Binding this site on a flavodoxin domain-containing protein from Bacillaceae meant covering exposed methionine, leucine and isoleucine side chains that lay among lysines and acidic residues. A binder had to bury the greasy surface while leaving the nearby polar groups either paired or open to water.

Target sequence: MSTLIVYATKHGTTEKAVERLEEMLSDTIDKVNIGKERINNIEEYDCIVIGGSIHMGNIQKKIRKFIKTNEQLLITKKIGLFLCCMRTDQEAEDQFNAAYPEILRNQAIATELFGGEFIISKMSKLDKMIIEKVSGETEDSSSLNVKVIERFAKKINDQLVLER

Starting design, an 87-residue minibinder: SNEMAKGMSPADAAEFDRNMAELLRLLEKMRKIHAKDPGGNFPPADRAEWKRLTPKVAKVSKKMYKLMGEDEDPEINDAAIDFLSAY

Predicted structure:
């Protein structure tokens, strides 16, 4: 059994989450940052995990394009779906449902909202000034939830053990 | 702000302040659109307004970087919009 993690990251939050997830999965894991690399040989994997973050109201375009291009192959696989976002309520669920087509969401063996981060220290000089002026905030913040990542990994690990 | 203005002529500081006010005004409009549909599936009128605002934000941002003595040609202020939308 082998698992591919396909992810996109802008400020490193999703990559950080993927690194934690990789440590918790019991399978042979490959990972691809689709923002930096092209994906080859996705058909070789038994499980595909897909995740990204919300920017300007949408999951990264490269994630949406990957799903659209590969939908027919993806529906033959075990699917894990995650989203890194700061919202935790109905709006977070709406963002998740807009990010992933219903066919994948219904088929997924694991779905979770991992939480997110605002890495103010990595933002442009102008963005930092705007945020400080409006909110008074100057420090990085993280709601990345390791227990949720563990729960996601357990769902995948349990399903792979039960595979016949 | 006053910290950034320390290295500027009075005229440049005044221009920076005007551009900051304009930038905040434009970003508030974008935040209001985002707040109506955080999933990003804006109604046609809101999508048209978003597309209209985007180049205006870029133009103001470019002016402000120039006044700060930066040569970088910045993208839209999406990190700030994401923060303000979630804050």

All structures and binding outcomes here were computed, and none came from an assay. In the starting model, the binder's first three helices gathered around the target helix carrying L126, M129 and I130, while helix 4 lay against target M56, F118 and I131. Each variant made one change to the binder and was compared with the reference, the best design up to that point.

## Variant 1: A79Y

A79Y, in helix 4, was predicted to leave binding about the same. The alanine had touched target M123. The tyrosine also reached H11 and F118 and hydrogen-bonded to the backbone of I119, while binder D82 lost its hydrogen bond to target H55. There was room for a ring, but no net benefit, so the starting design remained the reference.

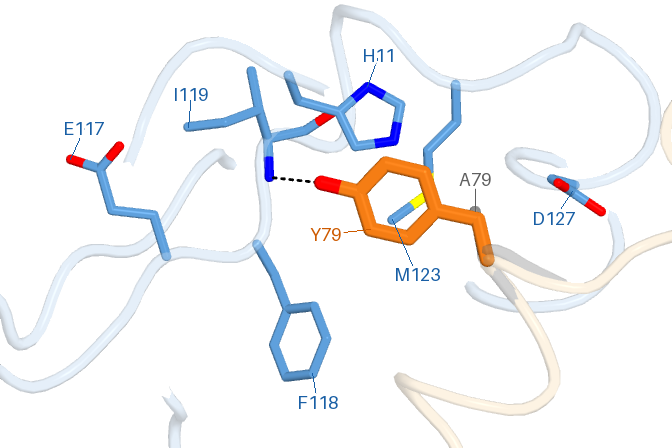
A79Y near target H11, F118, I119 and M123, with the old side chain gray, the new one orange and target residues blue. In every panel, a dashed line is a polar contact in that particular model; the description keeps to bonds found in a majority of the models.

## Variant 2: D78V

The neighboring change D78V was predicted to impair binding and was dropped. Valine kept the aspartate's packing on target M56 but could not replace its salt bridge with target K10. The bond from binder D82 to H55 also disappeared. Polar pairing may have been lost without any useful gain in burial.

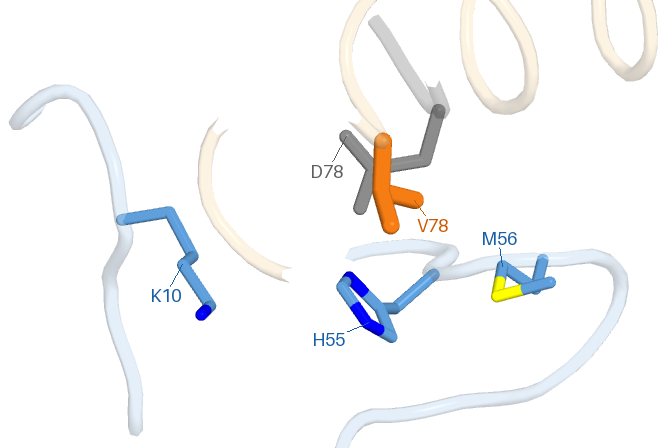
D78V with target K10, H55 and M56.

## Variant 3: D82Q

Changing D82 to glutamine (D82Q), further along helix 4, was predicted to impair binding. The aspartate had hydrogen-bonded to target H55 and the M56 backbone, whereas glutamine bonded to the I54 backbone. Binder N77 and A80 also lost contacts with target D127 and I130, respectively. A short carboxylate probably fitted this loop better than a longer, neutral amide, and D82 stayed.

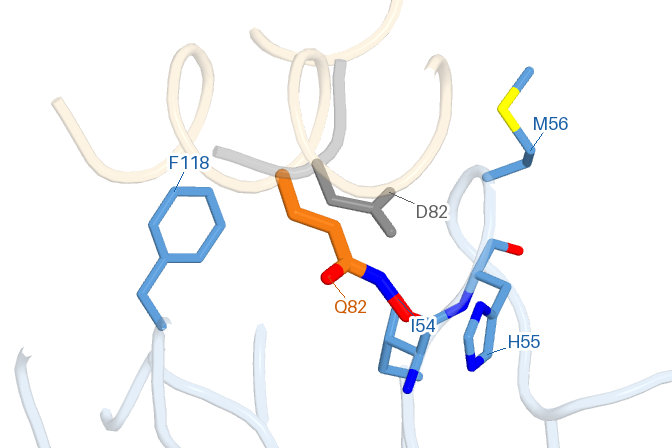
D82Q beside target I54, H55 and M56.

## Variant 4: A80L

With A80L, also in helix 4, predicted binding was essentially unchanged. Leucine retained the alanine's contacts with target D127 and I130 and added I131, and binder M20 reached I130. The extra nonpolar surface was accommodated without an apparent advantage, so the reference kept alanine.

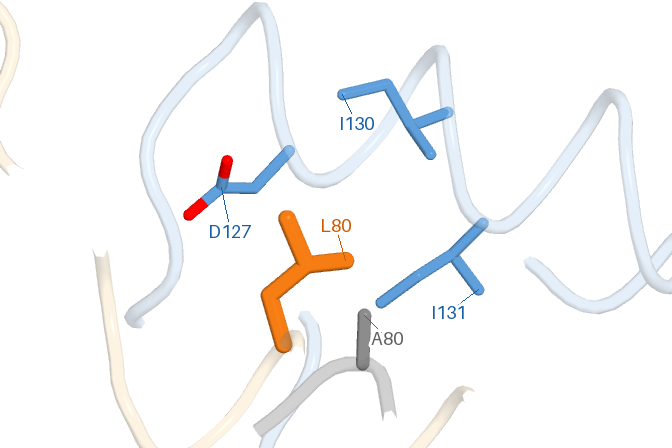
A80L with target D127, I130 and I131.

## Variant 5: L24M

In helix 2, L24M was predicted to impair binding and was set aside. Both side chains packed against target K133, and the only contact gained was a backbone hydrogen bond between binder S85 and target R87. The contacts did not explain the decline, although methionine's greater flexibility could have contributed.

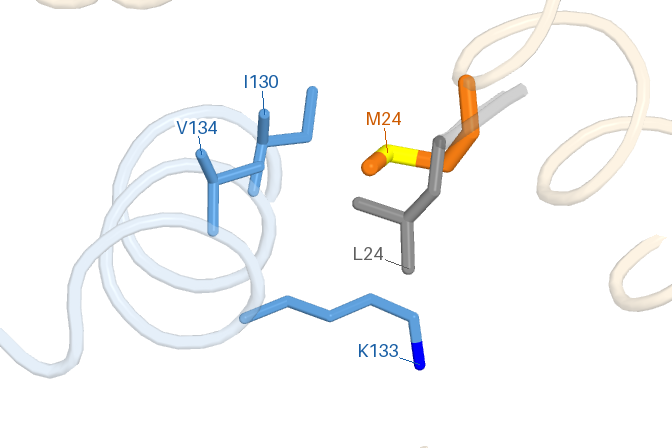
L24M near target I130, K133 and V134.

## Variant 6: A80S

A80S made no appreciable difference to predicted binding and was not adopted. Serine still packed on target I130 and turned the alanine's contact with D127 into a hydrogen bond. That bond may only have repaid the cost of taking a hydroxyl out of water.

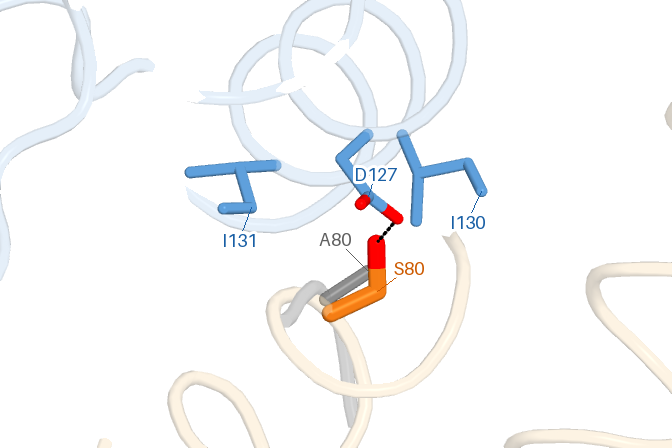
A80S with target D127, I130 and I131.

## Variant 7: M4L

M4L, in helix 1, was predicted to improve binding and became the reference. Methionine had touched target K125 and M129, while leucine touched only M129. Elsewhere, binder E75 gained a hydrogen bond to target S124, though it came close to the like-charged D127, and binder D82 packed on M56.

Binder D78, D82 and F83 lost their contacts with target K10, H55 and S135, respectively, so those pairings were evidently dispensable here. The less flexible leucine may have seated better on M129, but these mixed shifts gave no clear cause.

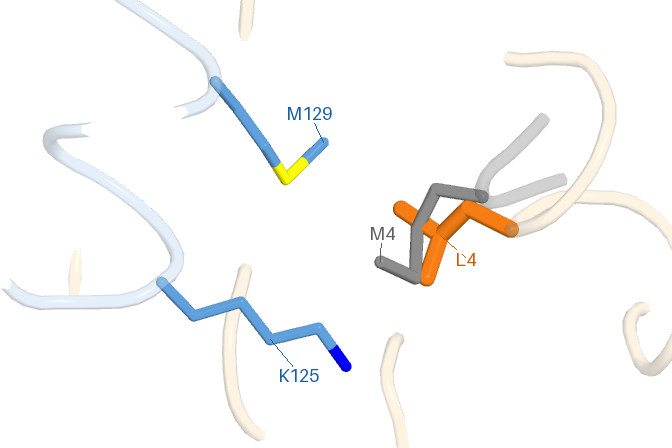
M4L beside target K125 and M129.

## Variant 8: G39T

G39T, in the loop after helix 2, was predicted to improve binding. Glycine had only grazed target G57, N58 and A98, whereas threonine packed against D94 and A98. Binder L24 also gained packing on target I130, as did binder E70 on K125. A small, branched side chain plausibly filled a gap and steadied the loop. The new reference carried both M4L and G39T.

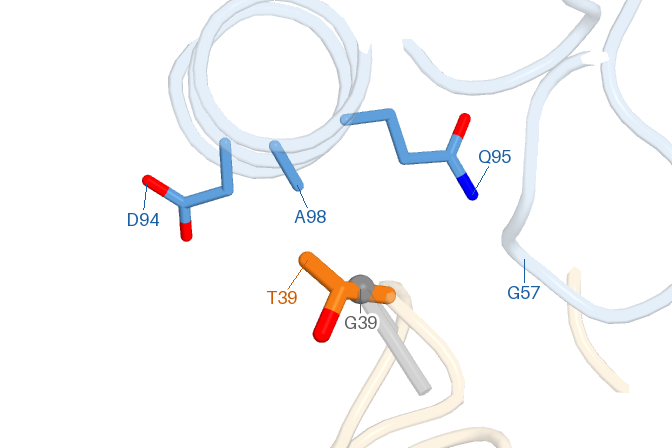
G39T with target G57, D94, Q95 and A98.

## Variant 9: T39N

At the same loop position, T39N was predicted to impair binding severely and was discarded. Threonine had rested on target D94 and A98, but the asparagine variant could not be placed on the target with confidence, so its contacts were unknown. A more polar side chain without threonine's methyl group may have suited the surface at A98 poorly.

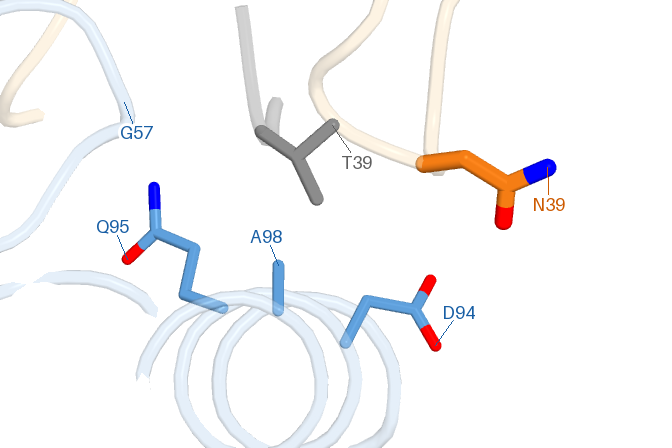
T39N laid onto the earlier design's pose, near target D94, Q95 and A98.

## Variant 10: L84Q

A large impairment of binding was predicted for L84Q in helix 4. Leucine had packed on target V134, while glutamine made only glancing contact with V134 and R87. Despite some new contacts elsewhere, binder L23 and Y65 lost interactions with target L126, and binder L24 left I130. An amide probably disturbed the hydrophobic seam along this target helix. L84 was retained.

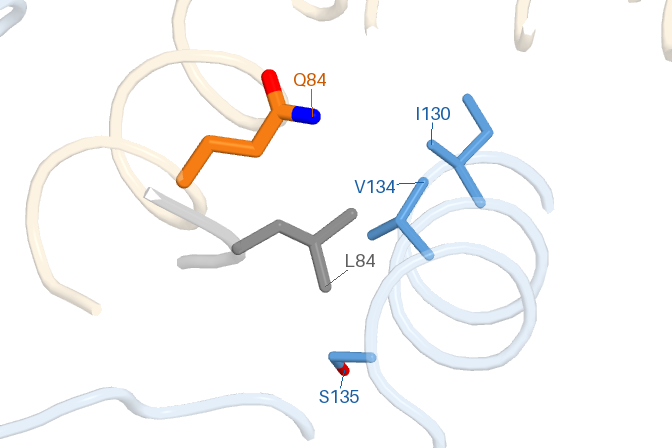
L84Q near target I130, V134 and S135.

## Variant 11: D82K

The charge reversal D82K, in helix 4, was predicted to impair binding sharply. Aspartate had packed on target M56 and hydrogen-bonded to its backbone, but lysine merely brushed H11 and F118. The binder shifted, making some new contacts while its F16, L23 and L24 left target M129, L126 and I130. As with glutamine, a longer side chain seemed unable to replace the aspartate, and repulsion from target K10 may have added to the cost. The reference stood.

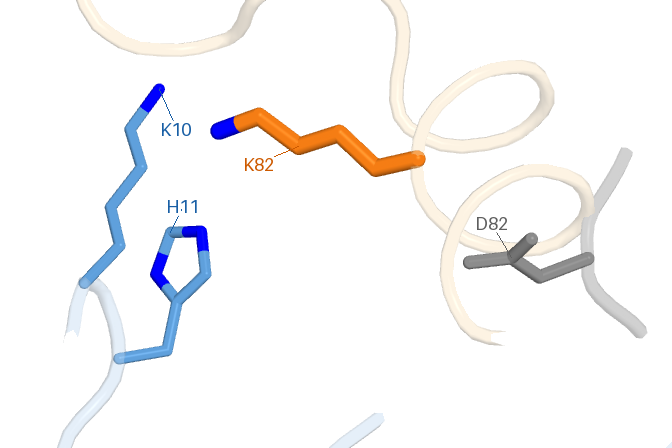
D82K near target K10 and H11, with the old binder laid onto the new pose.

## Variant 12: T39L

Leucine in the loop, T39L, was predicted to impair binding and was not kept. It preserved the threonine's contacts with target D94 and A98 and added Q95. However, binder P38 lost its backbone hydrogen bond to Q95, and binder E70 stopped packing on K125. The bulkier residue may have displaced the loop. Together with glycine and asparagine, it suggested that both size and chemistry mattered here.

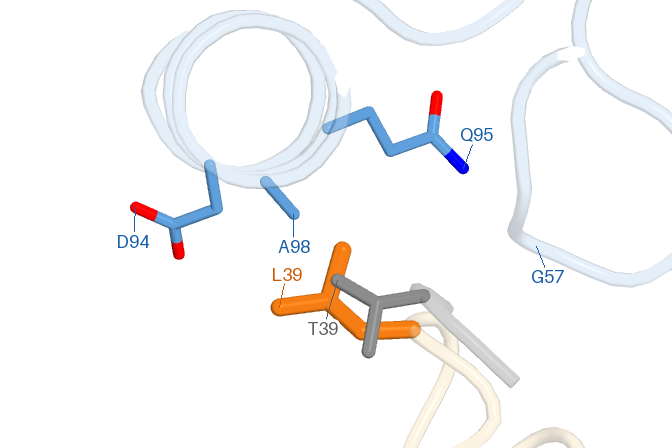
T39L with target D94, Q95 and A98.

## Variant 13: P38K

P38K, in the same loop, was predicted to impair binding greatly. Proline had packed on target E91, with a backbone hydrogen bond to Q95. Lysine scarcely reached E91 and D94 and formed no salt bridge with either. Binder T39 lost its packing on D94 and A98, and binder L24 left I130. Proline's rigidity probably held the loop in shape, and it remained in the reference.

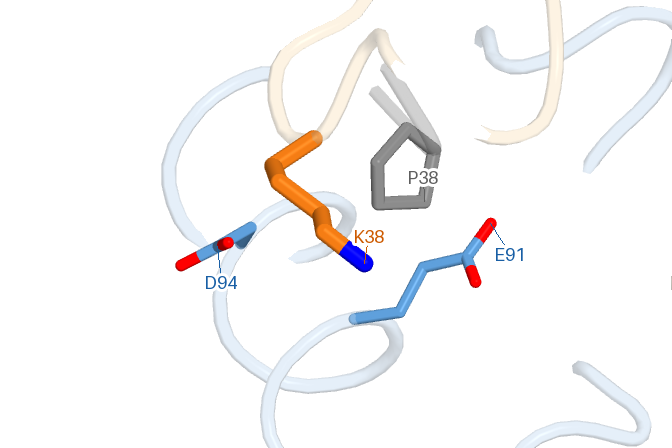
P38K near target E91 and D94, with the old binder laid onto the new pose.

## Variant 14: A80H

For A80H in helix 4, the prediction was strongly impaired binding, and the change was dropped. Histidine kept the alanine's packing on target I130 and hydrogen-bonded to D127, and binder D82 paired with target K10 and H55. Yet binder L23, L24 and H34 lost contact with target L126, I130 and M56, respectively. Leucine and serine had been tolerated on the starting design, so neither bulk nor polarity alone seemed responsible. A rigid, polar ring may have been harder to fit.

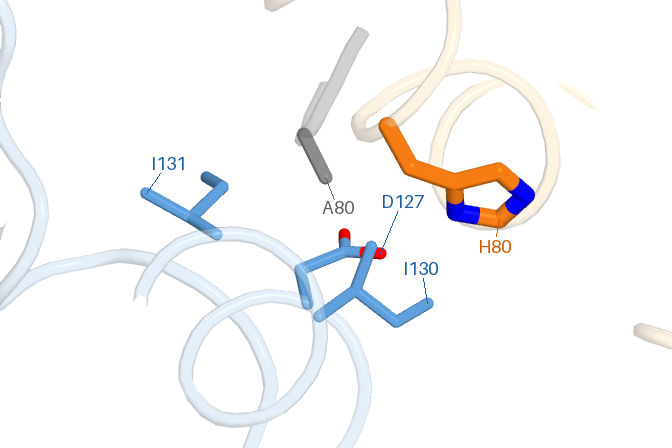
A80H with target D127, I130 and I131.

## Variant 15: Y65K

Y65K, in helix 3, was predicted to improve binding and joined M4L and G39T in the reference. Tyrosine had packed on target L126 and hydrogen-bonded to its backbone and to S124, whereas lysine hardly touched L126. Binder M68 now packed on L126, and binder S85 hydrogen-bonded to target R87. Removing the ring may have let the neighbors settle, although lysine's own contacts did not account for the gain.

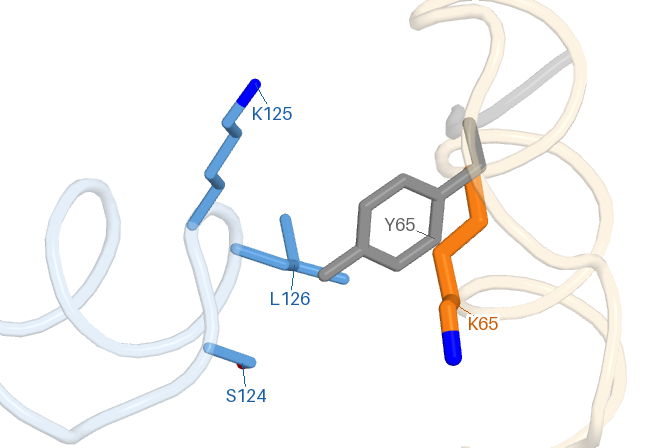
Y65K near target S124, K125 and L126.

## Variant 16: F83Y

Adding a hydroxyl in helix 4, F83Y, was predicted to impair binding. Both rings packed among target F118, I120, I131 and E137, but binder A86 lost contact with R87, and binder Y87 lost its hydrogen bond to the S135 backbone. The hydroxyl gained no hydrogen bond to the target in this largely nonpolar pocket and may have nudged the binder's end aside. Phenylalanine stayed.

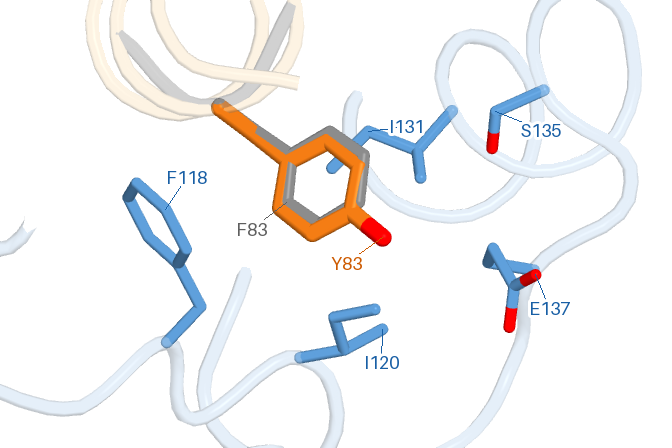
F83Y among target F118, I120, I131 and E137.

## Variant 17: M64Q

M64Q, in helix 3, was predicted to have little effect on binding, and the reference was unchanged. Glutamine packed on target L126 as methionine had, suggesting that its methylene groups could supply the same contact.

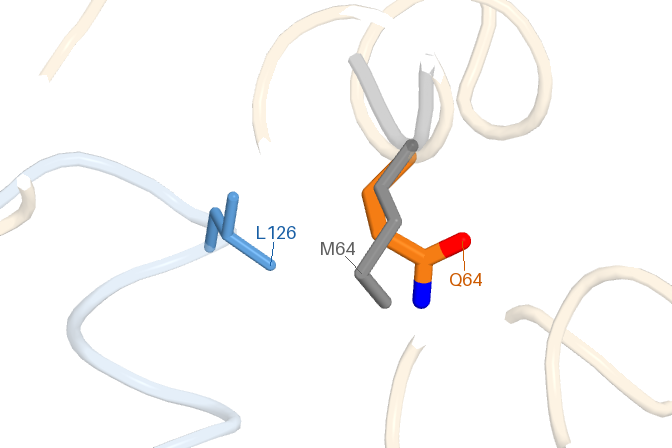
M64Q beside target L126.

## What the predictions favored

The best design combined M4L, G39T and Y65K. Its interface was modelled with confidence, and it was predicted to bind far better than the starting design.

Final design: SNELAKGMSPADAAEFDRNMAELLRLLEKMRKIHAKDPTGNFPPADRAEWKRLTPKVAKVSKKMKKLMGEDEDPEINDAAIDFLSAY

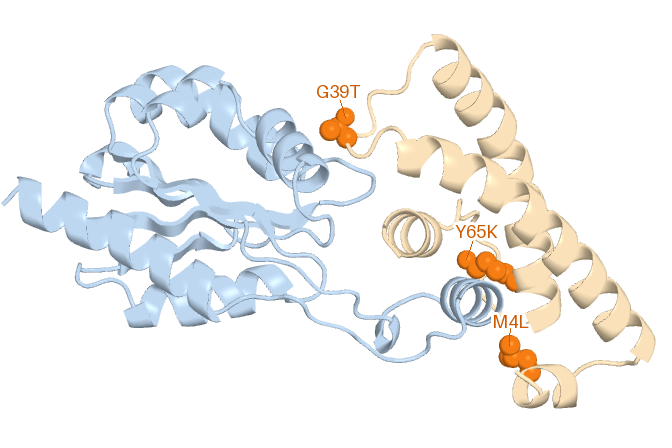
The whole final complex, with the target pale blue, the binder pale orange and side chains that differ from the start shown as orange spheres.

The predictions favored nonpolar cover along the target helix from L126 to V134, supplied by binder L4, F16, M20, L23, L24, L27, M68 and L84. Leucine was preferred to methionine at binder positions 4 and 24, and to glutamine at 84. Phenylalanine at 83 suited the pocket formed by target F118, I120 and I131.

Around the target's M56, the models favored a short acid at binder position 82 and aspartate over valine at 78. Against target E91 to A98, they favored a rigid proline at 38 followed by a compact threonine at 39. Lysine was preferred to tyrosine at 65, while positions 64, 79 and 80 allowed some variation without gain.

The changes to avoid were those that brought a polar group into the hydrophobic seam at 83 or 84, a histidine at 80, a longer side chain at 82, lysine at 38, or asparagine or leucine at 39. In these models, an added contact was of little value when the surrounding packing suffered.